Side-chain swaps in a nanobody against a DUF1905 protein

The target was a DUF1905 domain-containing protein from Pseudomonadota: MLTLSCGRTYTIDEKIRAEDWPDILLEQWSDERRRIPGWIQKPLACDFIAYAYAPSGRCFLLPVPALQRAWRHHGRRWIETYGRRSAYNPGYVSVSVPVPTEALMQAIVQAMVLN

The starting binder was this nanobody, numbered sequentially and not by an antibody scheme: EVQVVESGGGLVQPGGSLRLSCAASGFTFSSSNYNMGWYRQAPGNQHERVAIIYAKGAAIYPDSVKGRFTISRDNAKNTGYLQMNSLKSEDTAVYYCATDGTRDVDGDKLYWGQGTQVTVSS

Co-folded model of the target and the binder:
């Protein structure tokens, strides 16, 4: 939870990558077989995602509405370009799309300008 | 257990070429949509990414190697490659293959090889 000097409170969810990949994993399905949407496609309780890379300490603070809008505009093209990555879990398979950080940031800026 | 093993390093003169190979085991590229990357580390420096190839073949490179290095993959052989052309002394480093062949929930883990030495000198 983040409280600004004006008294406004924002909620932040954290995601940490163990390595410095040059992309952000956008979770399309939390469980693909049961069609449970991943965080990029479902209503979230948080206002921001703090997305960090442990080795470099690099961190992005991603506003969720802009991030999900960018997914709606570009998600199909990103899947066709970068593919989908499945992660095996006990009893379910989650699916994410690795989007290079430069491509994602460009799309977020476009979404904010068009609004 | 996911493992990757690099090969193809060696000594080369400036302007020369080398092709590195990365043999993967413990998973199948074609069945898992894995991404693969090449990293390098010179003494006293952190790992530097020099190439990433995604499951559909899209590749990205930092400016330092763009136009000189080409990453590729042969999913049938579970093998990735890095073609390095126009080599410079600054390219001297240990080169590591890495893959995100993760099995964990919401996690992302890289599996690194032992590295292969590339030395560019007269």
């Amino acid at each position: 939870m983040l409280t600004l000097s004006c008294g406004r409170t924002y909620t932040i969810d954290e995601k940490i990558r163990a390595e410095d990949w040059p992309d952000i994993l956008l979770e399309q399905w939390s469980d693909e077989r049961r069609r449970i949407p991943g965080w990029i496609q479902k209503p979230l309780a948080c206002d921001f995602i703090a997305y960090a890379y442990a080795p470099s300490g690099r961190c992005f603070l991603l506003p969720v509405p802009a991030l999900q809008r960018a997914w709606r505009h570009h998600g199909r093209r990103w899947i066709e370009t970068y593919g989908r990555r499945s992660a095996y879990n006990p009893g379910y398979v989650s699916v994410s799309v690795p989007v290079p950080t430069e491509a994602l940031m460009q799309a977020i800026v476009q979404a904010m300008v068009l609004n | 257990e996911v493992q990757v093993v690099e090969s193809g390093g060696g000594l080369v003169q400036p302007g020369g070429s080398l092709r590195l190979s990365c043999a993967a085991s413990g998973f199948t590229f074609s069945s898992s949509n894995y991404n693969m990357g090449w990293y390098r580390q010179a003494p006293g420096n952190q790992h530097e990414r020099v190439a990433i190839i995604y499951a559909k073949g899209a590749a990205i490179y930092p400016d330092s190697v763009k136009g000189r290095f080409t990453i590729s993959r042969d999913n049938a052989k579970n093998t990735g490659y890095l073609q390095m052309n126009s080599l410079k002394s600054e390219d001297t480093a240990v080169y590591y293959c890495a893959t995100d062949g993760t099995r964990d929930v919401d996690g992302d883990k890289l599996y690194w090889g032992q590295g292969t030495q590339v030395t560019v000198s007269s």

Every structure and outcome here came from computed predictions, and none was measured.

1. Introduced into the binder's CDR1, N35I gave a predicted affinity that was greatly improved. The asparagine had only grazed the target's R85 and P98, whereas isoleucine settled against the target's W21. Elsewhere, binder F29 met target Y88, and binder I52 left target W21 and P22. A nonpolar side chain probably suited the tryptophan ring better than a polar amide with little to do. This candidate became the baseline.

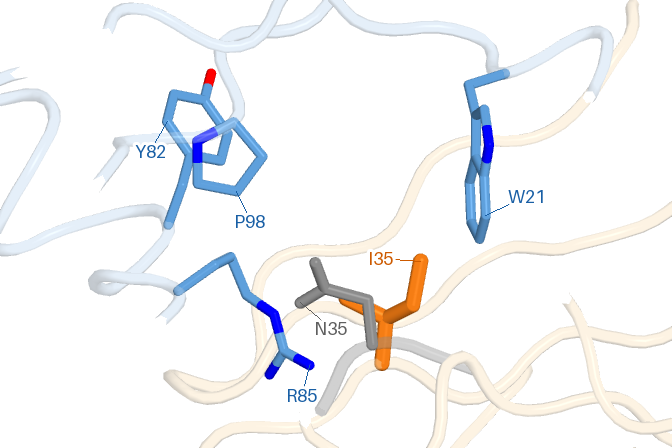
N35I near target W21, Y82, R85 and P98, with the old side chain in gray, the new one in orange and target residues in blue. Dashes in these pictures mark polar contacts in a single prediction; only those that persist from model to model count as bonds in the text.

2. D108N, in CDR3, was flagged for a large predicted loss of affinity. The aspartate had formed a salt bridge with target R17 and hydrogen bonds to target W21 and the A18 backbone. Asparagine traded these for hydrogen bonds to the target's R17 and I16 backbone. Since the side chains are nearly the same size, the missing negative charge was the likely cause. D108 stayed.

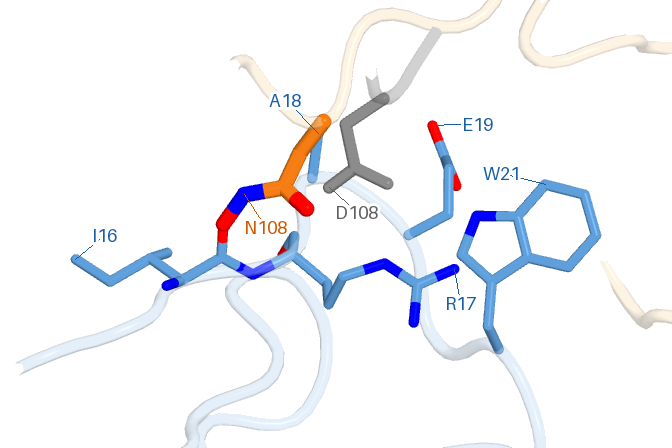
D108N beside target I16, R17, A18, E19 and W21.

3. The binder was altered by Y54K in CDR2, and its modelled grip was thereby loosened severely. The tyrosine had hydrogen-bonded to target D23 while lying against that residue and the target's Y82, P98 and P100. The lysine candidate could not be placed reliably, so its contacts were unknown. Presumably a flexible, charged chain was a poor substitute for a flat ring among those cyclic side chains. Y54 was kept.

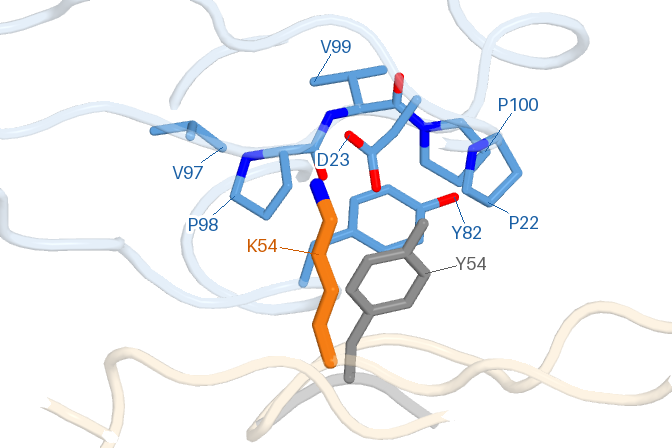
Y54K laid onto the earlier design's pose, among target residues including D23, Y82, P98 and P100.

4. The model suggested that L110K, in CDR3, left affinity higher than before. Lysine kept the leucine's contacts with target E19 and W21 and added a hydrogen bond to the backbone of target D20. Binder I52 and I60 also gained contacts with target P22 and P100, respectively. Lysine plausibly fitted because it offers both a hydrocarbon stem for packing and a positive tip for this acidic loop. The swap was carried forward.

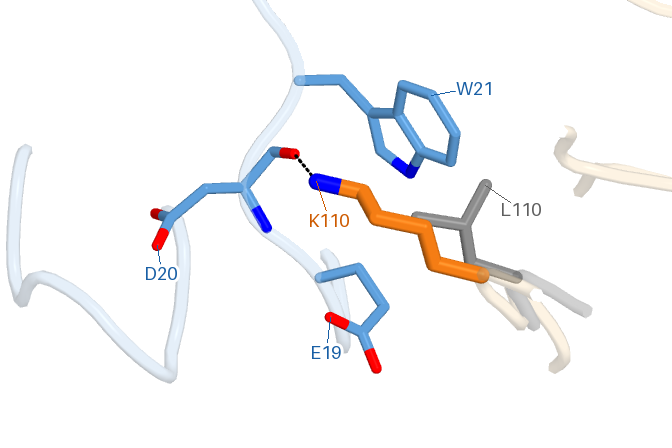
L110K beside target E19, D20 and W21.

5. Predicted binding strength for the candidate with I35A and K110I seemed far lower than for the baseline. No dependable pose emerged. Alanine shortened a side chain that had reached target W21, and isoleucine lacked the amine with which lysine could bond to the target's D20 backbone. Either loss could have mattered, and their shares could not be separated. Both swaps were dropped.

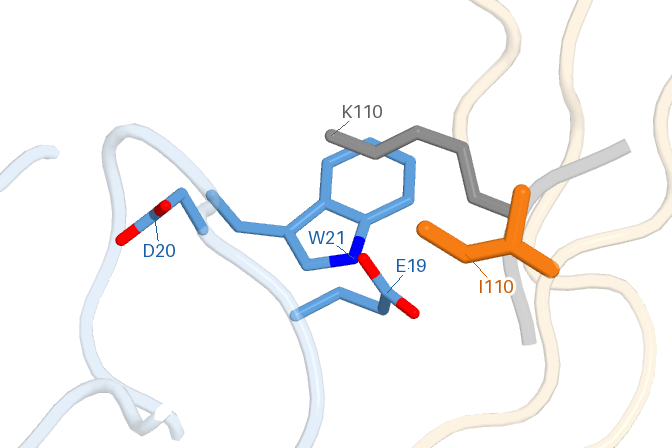
K110I with target E19, D20 and W21.

6. Relative to the baseline, A58Y in CDR2 made the computed interaction weaker. Tyrosine touched the same target residues as alanine, T81 and Y82, so the added bulk found no new partner. Binder I60 lost target P22, while binder I52 gained target W21. The ring may have nudged its neighbours out of a better arrangement. The baseline was unchanged.

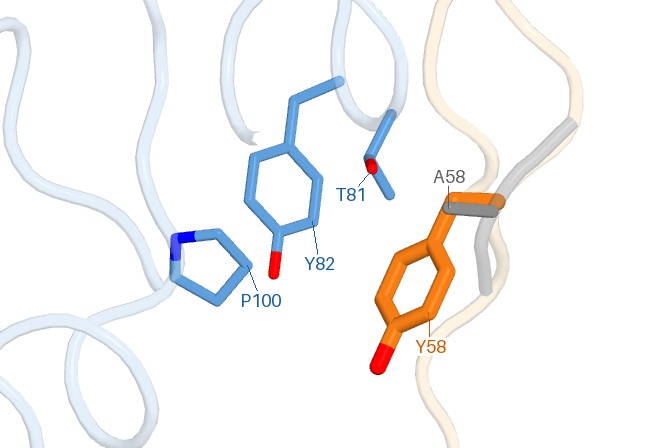
A58Y near target T81, Y82 and P100.

7. Introduced together, K56R in CDR2 and R103K in CDR3 gave a predicted affinity that was compromised. At binder position 56, arginine kept the contact with target T81 but lost target G83. At position 103, where arginine had lacked a steady partner, lysine reached target S86 and A87. The thinner CDR2 contact might have outweighed that gain, but the pair did not show which swap was responsible. Neither was kept.

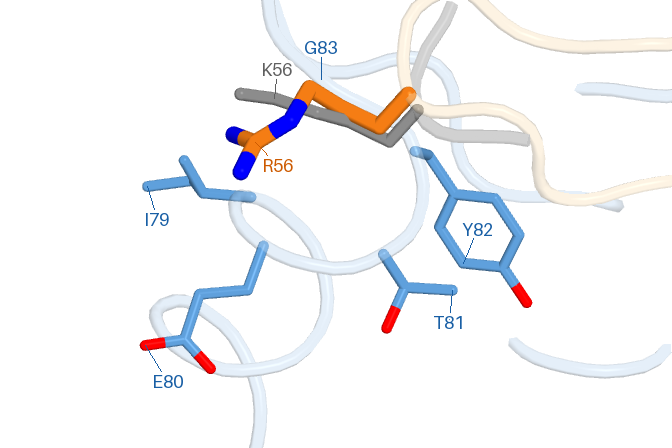
K56R alongside the target stretch from I79 to G83.

8. D100R, in CDR3, was flagged for a predicted loss of affinity. The aspartate had rested against target W21 and R85, forming a salt bridge with the latter. Arginine kept the W21 contact and found a salt bridge with target D23, but it brought positive charge close to target R17 and R85. Binder F29 also lost target Y88. Repulsion and extra bulk probably cost more than the new pairing returned, and D100 stayed.

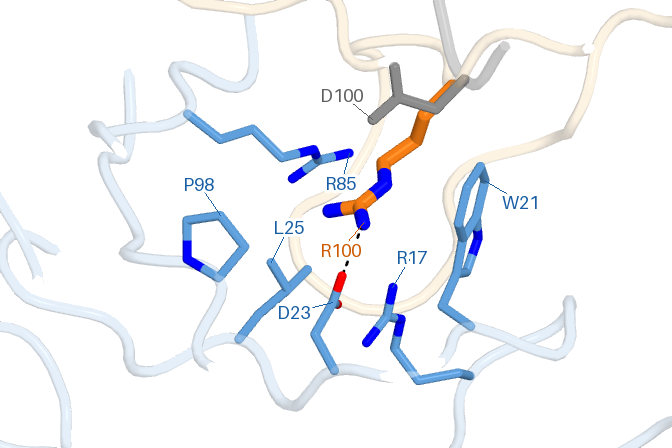
D100R among target R17, W21, D23, L25, R85 and P98.

9. The binder was altered by R103F, and its predicted grip was kept about as it was. The arginine had made no lasting contact, and phenylalanine merely brushed target S86 and Y88. Exchanging a charge for an aromatic ring apparently mattered little at this edge of the interface. The swap was not adopted.

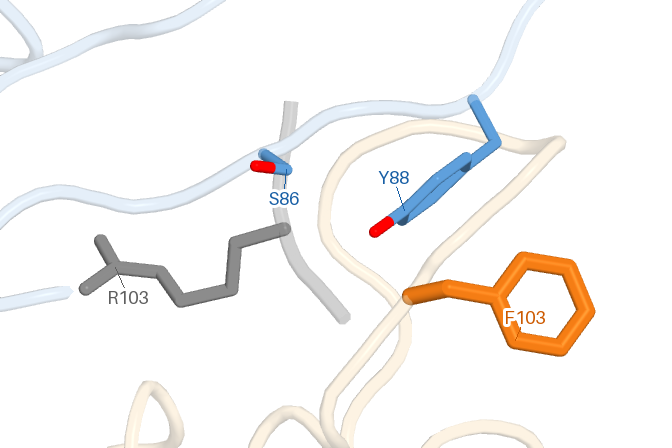
R103F near target S86 and Y88, with the old binder laid onto the new pose.

10. The model suggested that A58G in CDR2, together with T102D in CDR3, left affinity higher than before. Where alanine had leaned on target T81 and Y82, glycine made a backbone-to-backbone hydrogen bond with T81. Binder A55 gained a similar bond with target Y82, and binder K56 now touched Y82 too. Removing the methyl group may have let CDR2 lie closer to the end of the target helix. Binder T102 had had no stable partner, and the aspartate only skimmed target R85, S86 and Y88, although its charge might have helped near the arginine. Neither swap was tested alone, and both entered the baseline.

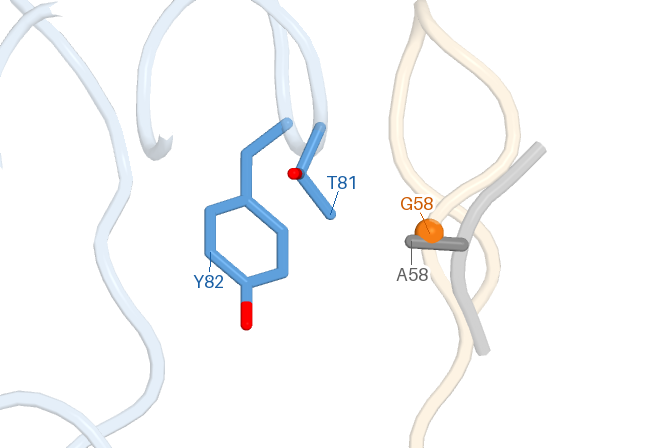
A58G beside target T81 and Y82.

11. Predicted binding strength for the K56R candidate seemed about level with the baseline. Lysine and arginine both lay along target E80, T81, Y82 and G83, so either long, positive side chain appeared to serve. This did not settle the cause of candidate 7's decline, because the CDR2 contacts had changed since then. K56 remained.

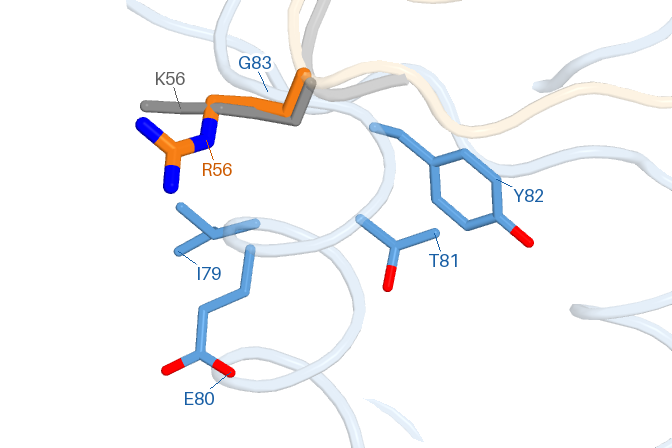
K56R with target I79, E80, T81, Y82 and G83.

12. Relative to the baseline, the CDR3 swaps V105T and K110L made the modelled interaction weaker. Threonine made fuller contact with target A87 than valine had, and binder D108 picked up target W21. Leucine still touched target E19 and W21 but gave up the hydrogen bond to the target's D20 backbone. Candidate 4 had isolated the opposite swap at position 110, making lysine's removal the likelier cause, though V105T could have contributed. Both were discarded.

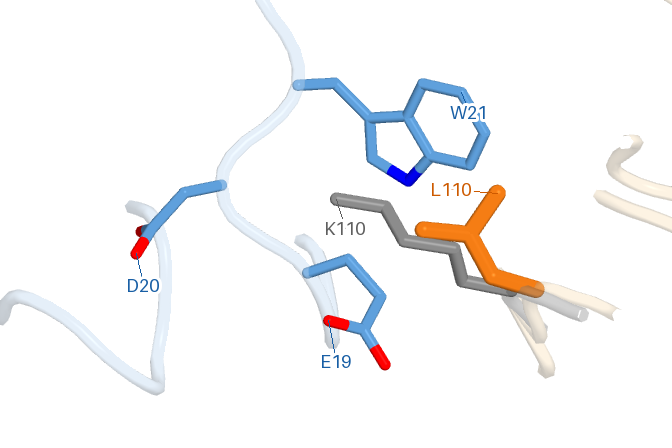
K110L beside target E19, D20 and W21.

13. Introduced into CDR3, G101P gave a predicted affinity that was badly compromised. The glycine backbone had hydrogen-bonded to target R85, whereas proline held no consistent contact. Further along the loop, binder D108 lost its packing and hydrogen bond with target A18, and binder K110 came away from target E19. Proline restricts the backbone and has no amide hydrogen, so it probably disturbed the loop shape that supported these contacts. G101 was retained.

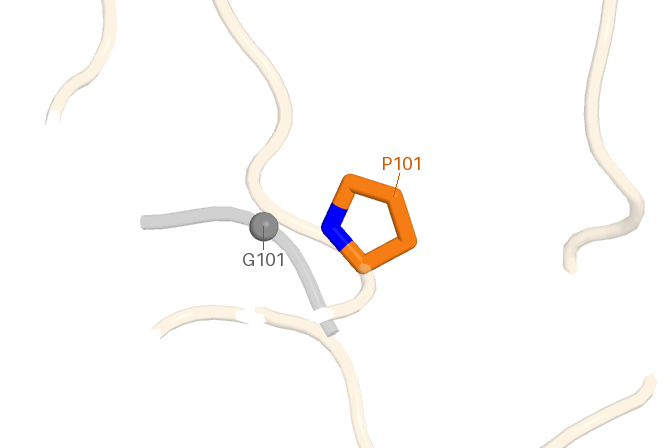
G101P, with no target residue close enough to be drawn.

14. K109W, in CDR3, was flagged for a computed drop in affinity. Tryptophan rested against target W21, which lysine had scarcely reached. Binder D104 gained a backbone hydrogen bond to target R85, binder V105 met target L25, and binder D106 formed a salt bridge with target R17. However, binder D108 lost its hold on target R17 and A18, salt bridge included. The loop seemed to have rearranged, with the new contacts failing to repay that loss. K109 stayed.

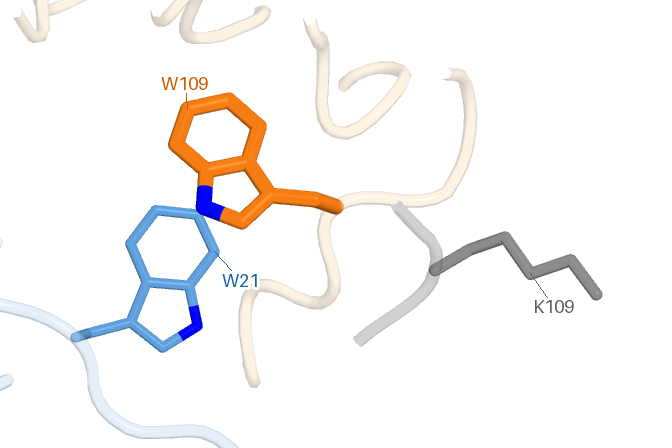
K109W beside target W21, with the old binder laid onto the new pose.

15. The binder was altered by R103S, which left its expected grip essentially as it was. Arginine had been in marginal contact with target R85, while serine touched target S86 and hydrogen-bonded to its backbone. The extra bond brought no evident benefit, perhaps because water competes well for such groups at the rim of an interface. As with phenylalanine, the position looked tolerant, and the baseline stood.

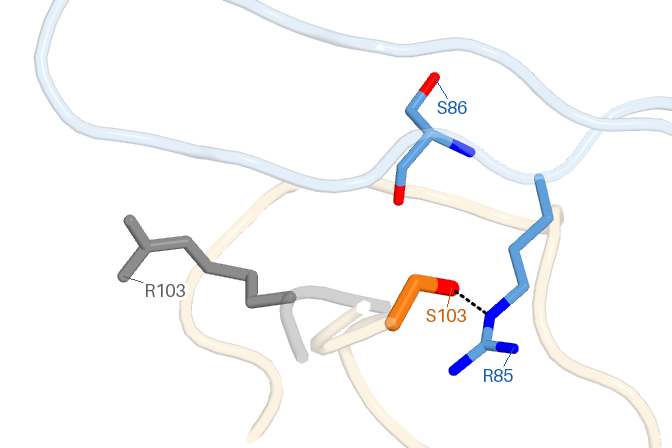
R103S near target R85 and S86, with the old binder laid onto the new pose.

16. The model suggested that F29M in CDR1, combined with D100W in CDR3, left affinity lower than before. Methionine lost the phenylalanine's contact with target Y88. Tryptophan stayed against target W21 but lost everything the aspartate had shared with target R85: packing, a backbone hydrogen bond and the salt bridge. Either the missing aromatic contact or the separation from R85 could have explained the decline. Neither swap was carried forward.

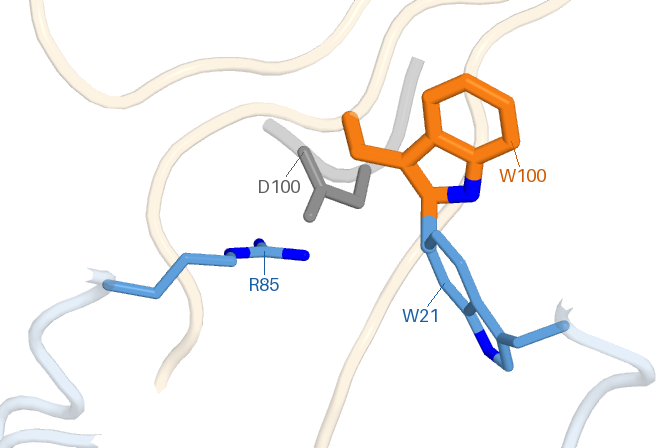
D100W with target W21 and R85.

17. Predicted binding strength for the D100T candidate seemed roughly level with the baseline. Threonine stayed against target W21 and R85 without the aspartate's salt bridge or backbone hydrogen bond. Negative charge therefore appeared dispensable here. Taken with the arginine and tryptophan candidates, this suggested that a compact side chain touching both target residues mattered more. D100 was left in place.

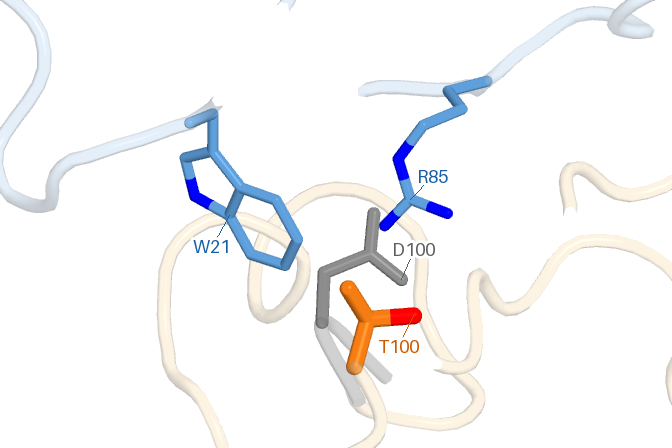
D100T with target W21 and R85.

The best design overall was candidate 10, which carried N35I, A58G, T102D and L110K. Its interface was modelled with confidence, and it was predicted to bind far better than the starting nanobody.

Its sequence was: EVQVVESGGGLVQPGGSLRLSCAASGFTFSSSNYIMGWYRQAPGNQHERVAIIYAKGGAIYPDSVKGRFTISRDNAKNTGYLQMNSLKSEDTAVYYCATDGDRDVDGDKKYWGQGTQVTVSS

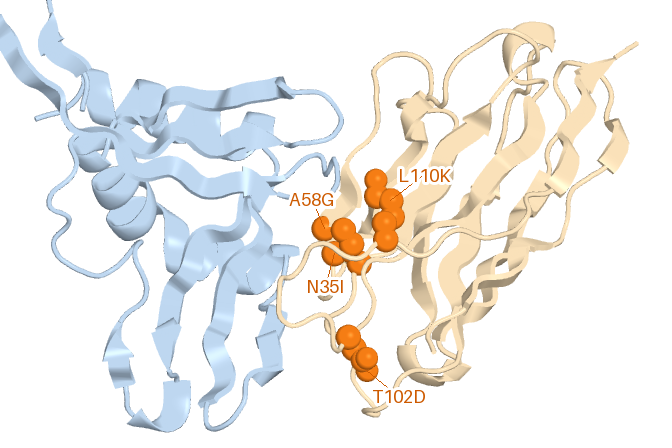
The whole final complex, with the target in pale blue, the binder in pale orange and the side chains that differ from the start as orange spheres.

Along the target's R17 to P22 stretch, the predictions favored nonpolar packing flanked by specific polar partners. On the binder, that meant isoleucine at 35 against target W21, aspartate at 108 paired with target R17, and lysine at 110 reaching the target's D20 backbone. Binder R49, I52 and I60 covered target P22, though they were never varied.

Around the target's T81 and Y82, the predictions favored tyrosine at binder position 54, which also bonded to target D23, and either lysine or arginine at 56. Position 58 appeared to prefer a small residue that allowed backbone hydrogen bonds, although glycine's gain came together with T102D. Facing target R85, they favored a compact aspartate or threonine at binder position 100 and glycine at 101. Binder F29 against target Y88 was possibly useful, while position 103 accepted quite different side chains.

The swaps to avoid, by these predictions, were those that neutralized binder D108, replaced the Y54 ring with lysine, put proline at 101, or added bulk at 58, 100 or 109. New contacts did not tend to help when they displaced the ones already carrying the interface.